# A nanobody against ribonuclease P protein component 1

A tryptophan on a helix of the target stood at one edge of this binding site, beside a run of strands that mixed valines and isoleucines with arginines and a lysine. The target was ribonuclease P protein component 1 from Candidatus Woesearchaeota, and the binder was a 112-residue nanobody. All structures and binding effects here are model predictions, and experiments might show something different.

Target sequence: MSCNMPLVEQLLRGELIGLHARVVSSRNSYNAGIEGRVVYETRNTLTIQHGGREKRIIKKNCVLEFEFKNRRVIIKGDWLVARPEERTKSRVKLVK

Starting nanobody: EVQLVESGGGLVQAGGSLRLSCVASGITVSKDVNAWYRQPPGNERDWVATIIEGEPFYADSVKGRFTVSRDNAKNTLYLQMNSLEPEDTATYYCWDQDYDIWGQGTLVTVSS

Numbering is sequential along each chain and follows no antibody scheme. Changes were always made in the binder, and each design was built from and compared with the best one so far, called the reference.

In the starting complex, the binder's CDR2 lay against target Val63, Lys76 and Trp79, while CDR3 followed the target strand from Arg71 to Ile74. Val33 in CDR1 and the framework residues Tyr37, Trp47 and Trp102 completed the interface.

## p.Ile52Thr

For binding to the target, p.Ile52Thr was predicted to be detrimental. Ile52, in CDR2, had packed against target Val63, Lys76 and Trp79, whereas the smaller, more polar threonine only grazed Trp79. The pose shifted, giving binder Trp47 and Phe57 new hydrophobic contacts, but binder Val33 and Trp95 both left target Ile74, and the salt bridge from binder Glu55 to target Lys76 broke. The isoleucine seemed to help seat the whole nanobody, and the starting design remained the reference.

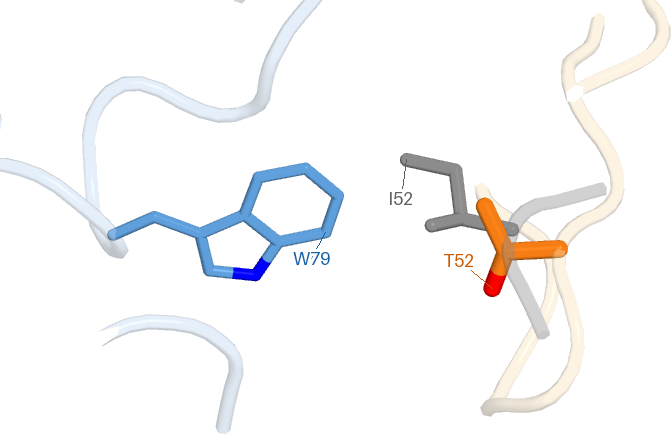
Close-up of p.Ile52Thr near target Trp79, with the old binder laid onto the new pose, the old side chain in gray, the new one in orange and the target in blue. The close-ups each come from a single predicted structure, whose polar contacts are dashed; the description keeps to bonds found in a majority of the models.

## p.Phe57Trp

The p.Phe57Trp variant, built from the starting design, was predicted to be the stronger binder. Phe57, also in CDR2, had reached only target Val63. Tryptophan kept that contact and spread across Ser25, Arg27, Asn61 and Cys62, while binder Glu53 gained a salt bridge with target Lys76. The larger ring system probably covered surface that phenylalanine had left open, and an indole suits such a mixture of polar and nonpolar neighbors. This design became the reference.

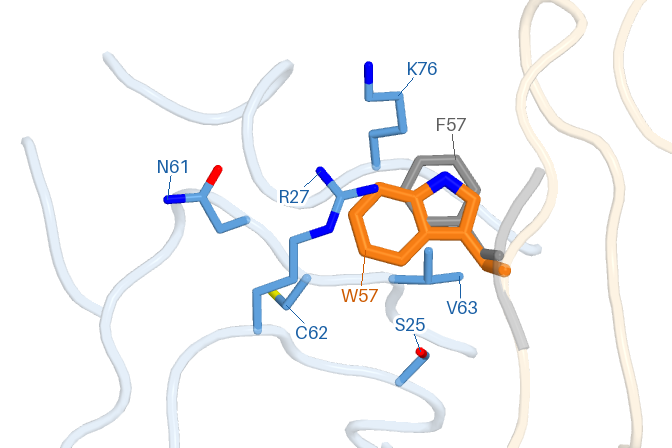
Close-up of p.Phe57Trp with target Ser25, Arg27, Asn61, Cys62, Val63 and Lys76.

## p.Trp57Asn

Our model estimated that p.Trp57Asn greatly diminished binding. The variant could not be placed reliably on the target, so the asparagine's contacts were unknown. A short amide could hardly span the patch from target Ser25 to Val63 as the indole had, which suggested that broad packing mattered more here than polarity. Trp57 was kept.

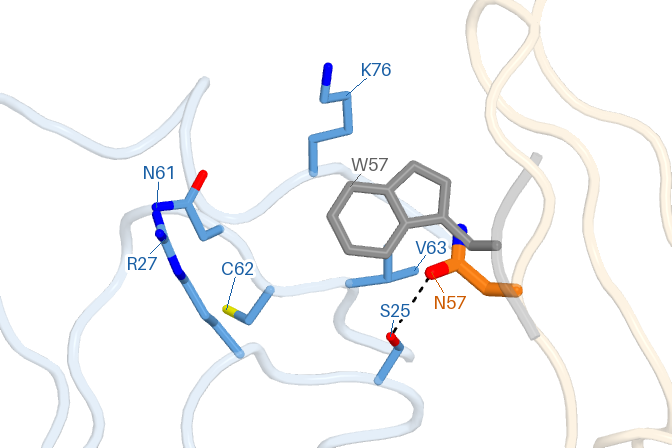
Close-up of p.Trp57Asn with target Ser25, Arg27, Asn61, Cys62, Val63 and Lys76.

## p.Val33Thr

By prediction, p.Val33Thr probably made no difference to binding. Val33 in CDR1 had rested on target Ile74, and threonine, similar in shape but carrying a hydroxyl, held no consistent contact. Binder Gln97 meanwhile picked up target Val8. The valine's contact appeared dispensable, perhaps because binder Trp95 and Gln97 also covered Ile74. The reference did not change.

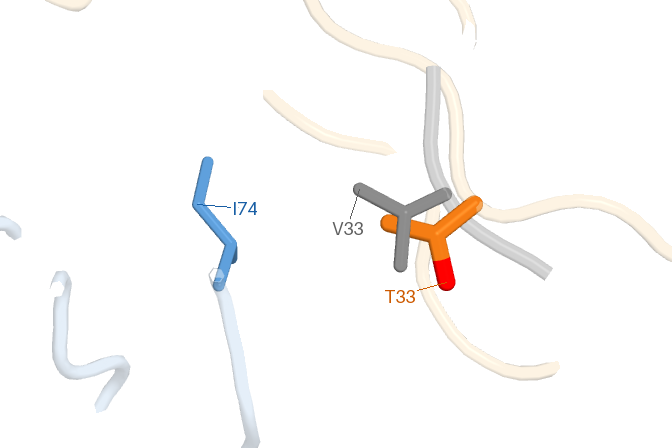
Close-up of p.Val33Thr with target Ile74.

## p.Asp100Arg

In modelled binding, p.Asp100Arg was severely detrimental. Asp100 in CDR3 had packed against target Arg71 and formed a salt bridge with it. The new arginine still lay against Arg71, but now brought two positive charges together. Binder Tyr37 also lost a hydrogen bond to target Arg72, and binder Trp95 came away from Arg72 and Ile74. Repulsion in place of attraction likely loosened this stretch of the interface, and Asp100 stayed.

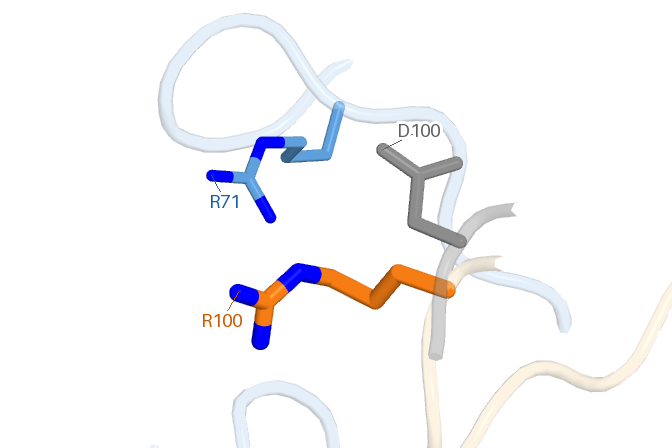
Close-up of p.Asp100Arg with target Arg71.

## p.Tyr58Leu

Made from the reference, the p.Tyr58Leu variant was computed to bind neither more strongly nor more weakly. This CDR2 residue hydrogen-bonded to target Ser25 through its backbone, and leucine did the same. Since the bond belonged to the main chain, the aromatic ring was apparently not needed. The change was not carried forward.

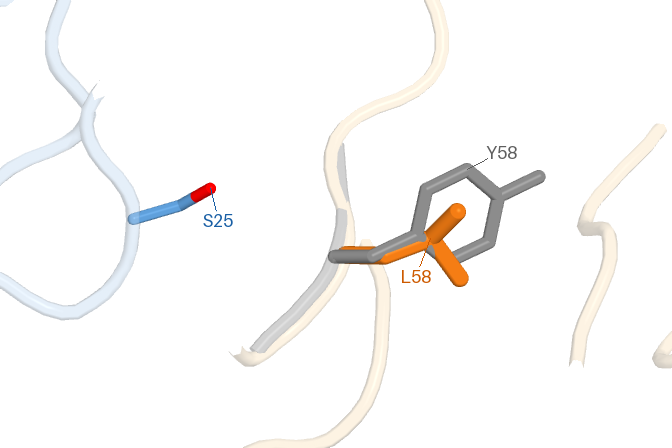
Close-up of p.Tyr58Leu with target Ser25.

## p.Ile52His

The model estimated that p.Ile52His sharply reduced binding. Isoleucine had fitted among target Val63, Lys76 and Trp79, but with histidine no dependable arrangement of the complex emerged. A flat, polar imidazole was plausibly a poor match for a space lined by a valine, an indole and the hydrocarbon stem of a lysine. The reference kept Ile52.

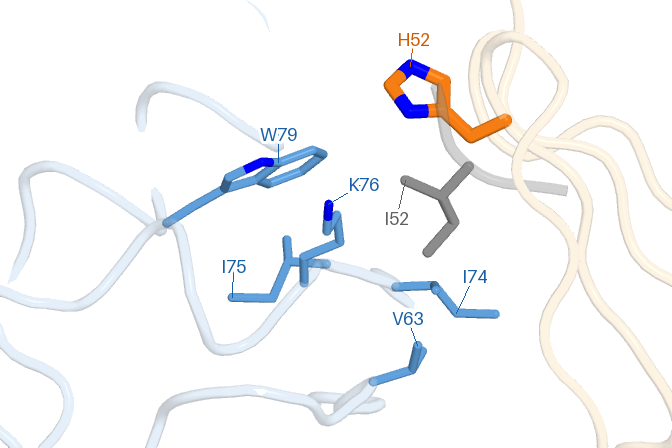
Close-up of p.Ile52His, with the variant laid onto the earlier design's pose, showing target Val63, Ile74, Ile75, Lys76 and Trp79.

## p.Trp95Asp

On the predictions, p.Trp95Asp probably impaired binding badly. Trp95 in CDR3 had lain across target Arg72 and Ile74, and the aspartate variant had no trustworthy binding geometry. Although an acid might seem a natural partner for arginine, it could not replace a broad ring resting on both the arginine and its hydrophobic neighbor. That lost surface was a likely cause, and Trp95 was retained.

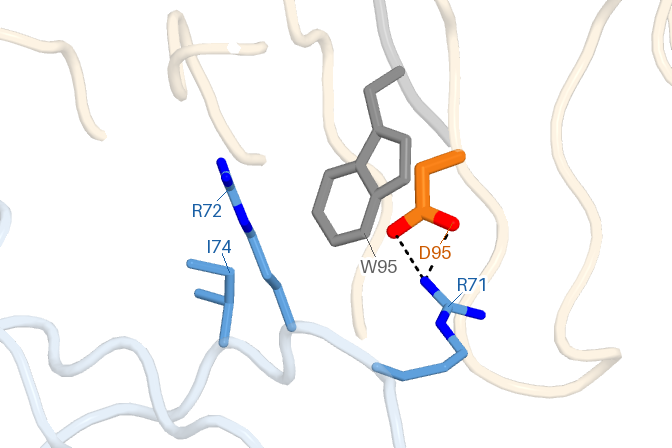
Close-up of p.Trp95Asp with target Arg71, Arg72 and Ile74.

## p.Ile52Trp

For target binding, p.Ile52Trp was predicted to be highly detrimental. The model could not settle on a placement for this variant. Tryptophan offered ample nonpolar surface, so hydrophobicity alone did not seem sufficient, and its rigid bulk may have exceeded the room isoleucine occupied between target Val63, Lys76 and Trp79. The change was dropped.

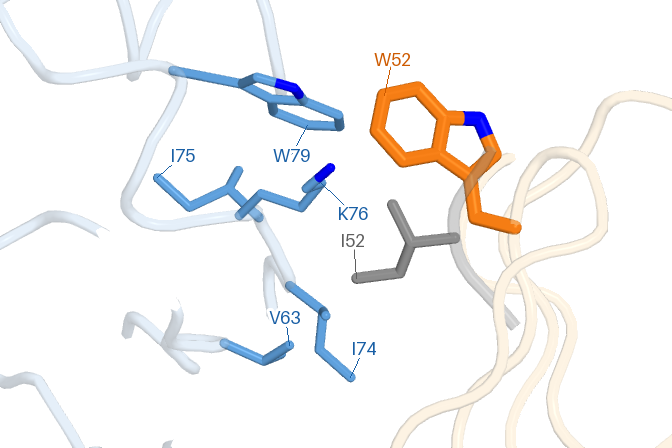
Close-up of p.Ile52Trp, with the variant laid onto the earlier design's pose, showing target Val63, Ile74, Ile75, Lys76 and Trp79.

## p.Ala59Met

Built from the reference carrying Trp57, the p.Ala59Met variant was the stronger binder in the prediction. Ala59 in CDR2 had only brushed target Val24, and the longer methionine did no more than that. Nothing else was gained or lost at the interface, so the contacts did not explain the result. Met59 joined Trp57 in the new reference.

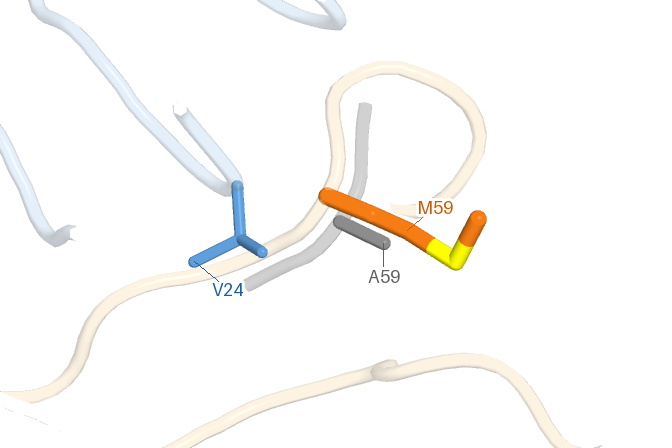
Close-up of p.Ala59Met with target Val24.

## p.Ile52Glu

Our model estimated that p.Ile52Glu cut binding drastically, and it found no convincing position for the variant on the target. Target Lys76 was a conceivable partner for glutamate, but binder Glu53 and Glu55 already paired with it. Putting another carboxylate beside them, in place of the packing on target Val63 and Trp79, was probably costly. Ile52 again remained.

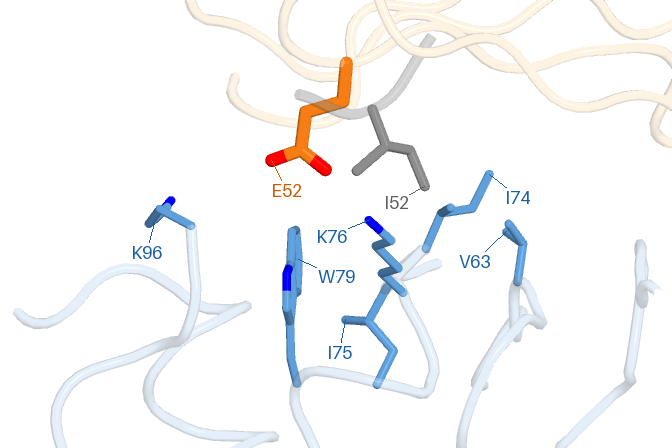
Close-up of p.Ile52Glu, with the variant laid onto the earlier design's pose, showing target Val63, Ile74, Ile75, Lys76, Trp79 and Lys96.

## p.Tyr58Thr

As modelled, p.Tyr58Thr probably left binding unchanged. Threonine preserved the backbone hydrogen bond to target Ser25, and binder Gln97 gained a contact with target Val8. With tyrosine, leucine and threonine performing alike, the side chain at this position appeared to matter little. The reference kept its tyrosine.

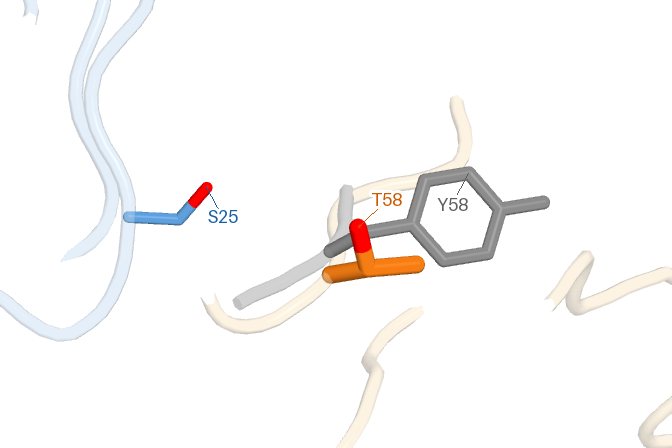
Close-up of p.Tyr58Thr with target Ser25.

## p.Asp98Glu

For predicted binding, p.Asp98Glu was neutral. Asp98 in CDR3 had made only glancing contact with target Arg71, and the longer glutamate found no stable partner, although binder Gln97 again reached target Val8. Unlike Asp100, this acid seemed peripheral to the interface. The change was not adopted.

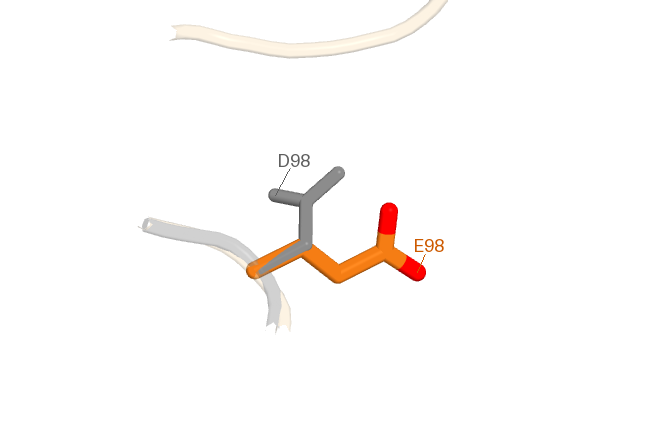
Close-up of p.Asp98Glu, with no target residue near enough to be drawn.

## p.Val33Leu

The p.Val33Leu variant was expected to bind about as well as the reference from which it came. Leucine packed on target Ile74 as valine had, and the contact between binder Gln97 and target Val8 reappeared. That contact had now turned up in several neutral designs, so it probably counted for little alone. Position 33 seemed tolerant of modest changes in size or polarity, and Val33 stayed.

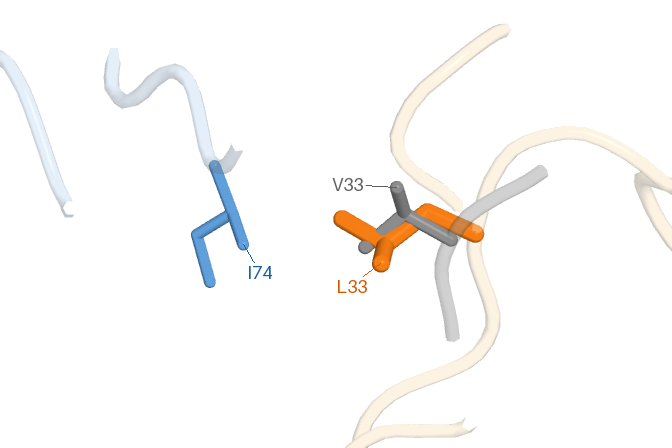
Close-up of p.Val33Leu with target Ile74.

## p.Asp32His

The model estimated that p.Asp32His boosted binding. Neither aspartate nor histidine at this CDR1 position held a lasting contact with the target, and the differences lay elsewhere. Binder Ile52 traded target Val63 for Ile75, binder Glu53 packed against target Lys76, and binder Gln97 lost its backbone hydrogen bond to target Arg71. The effect may have been indirect, through a small resettling of the loops, but these mixed gains and losses offered no clear explanation. His32 was carried into the reference.

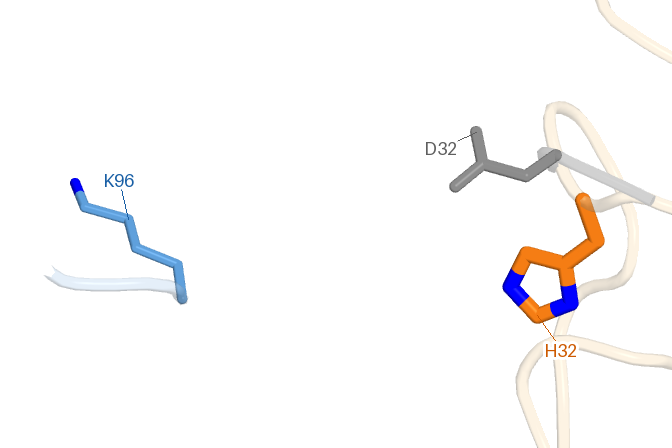
Close-up of p.Asp32His with target Lys96.

## p.Asp98Tyr

According to the prediction, p.Asp98Tyr probably had no net effect on binding. In the current reference, Asp98 had no regular target partner. Tyrosine reached the target's C-terminal Lys96, as did binder His32, but the packing of binder Ile52 on target Ile75 and of binder Glu53 on target Lys76 was lost. The exchanges may have cancelled out, or a contact with a chain end may simply have been worth little. The reference stood.

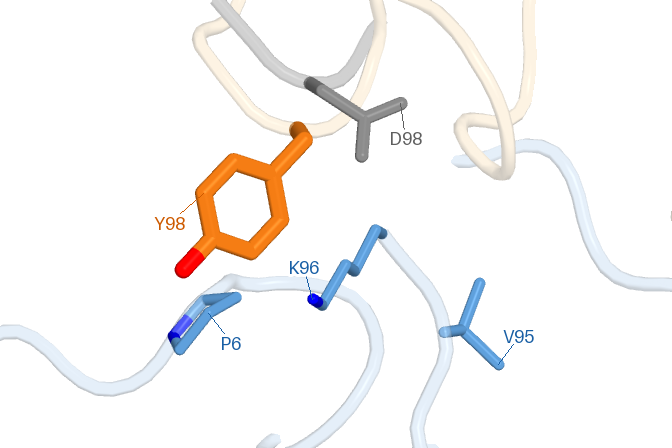
Close-up of p.Asp98Tyr with target Pro6, Val95 and Lys96.

## The final design: p.Asp32His/p.Phe57Trp/p.Ala59Met

The best design overall carried p.Asp32His/p.Phe57Trp/p.Ala59Met. It was predicted to bind far better than the starting nanobody, and its interface was modelled with confidence.

Final nanobody: EVQLVESGGGLVQAGGSLRLSCVASGITVSKHVNAWYRQPPGNERDWVATIIEGEPWYMDSVKGRFTVSRDNAKNTLYLQMNSLEPEDTATYYCWDQDYDIWGQGTLVTVSS

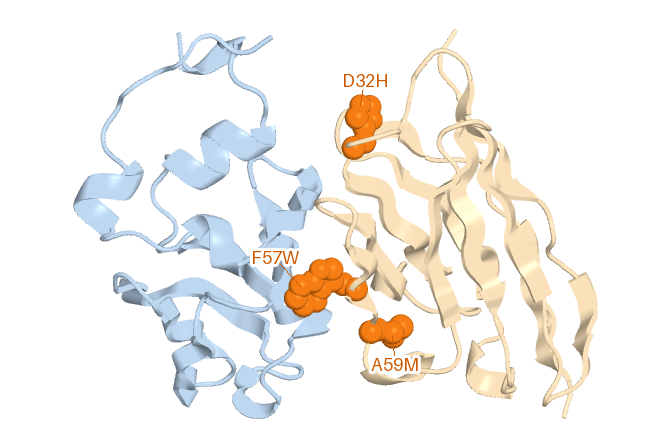
The whole final complex, with the target in pale blue, the binder in pale orange and the side chains that differ from the start as orange spheres.

## What the target wanted from a binder

The predictions favored a large aromatic residue at binder position 57, with tryptophan covering target Ser25, Arg27 and Asn61 to Val63, and another at position 95, across target Arg72 and Ile74. At position 52 they favored a medium-sized aliphatic side chain, since isoleucine, finally lodged against target Ile75, Lys76 and Trp79, outperformed every replacement tried.

Around this packing, the modelled interface matched the target's basic residues with binder acids: Asp100 with Arg71, Glu53 with Lys76, Glu55 with Arg27 and Lys76, and Asp46 with Arg22. Of these, only Asp100 was tested. Binder Tyr37, Trp47, Gln97 and Trp102 also went untested, but supplied further packing, with hydrogen bonds from Tyr37 to target Glu65 and from Gln97 to the backbone of target Ile74.

His32 and Met59 were favored for reasons the contacts left unclear, while positions 33, 58 and 98 accepted the changes tried without predicted gain. Above all, the predictions argued against a positive charge facing target Arg71, a small polar or acidic residue in place of Trp57 or Trp95, and a polar, charged or oversized side chain at position 52.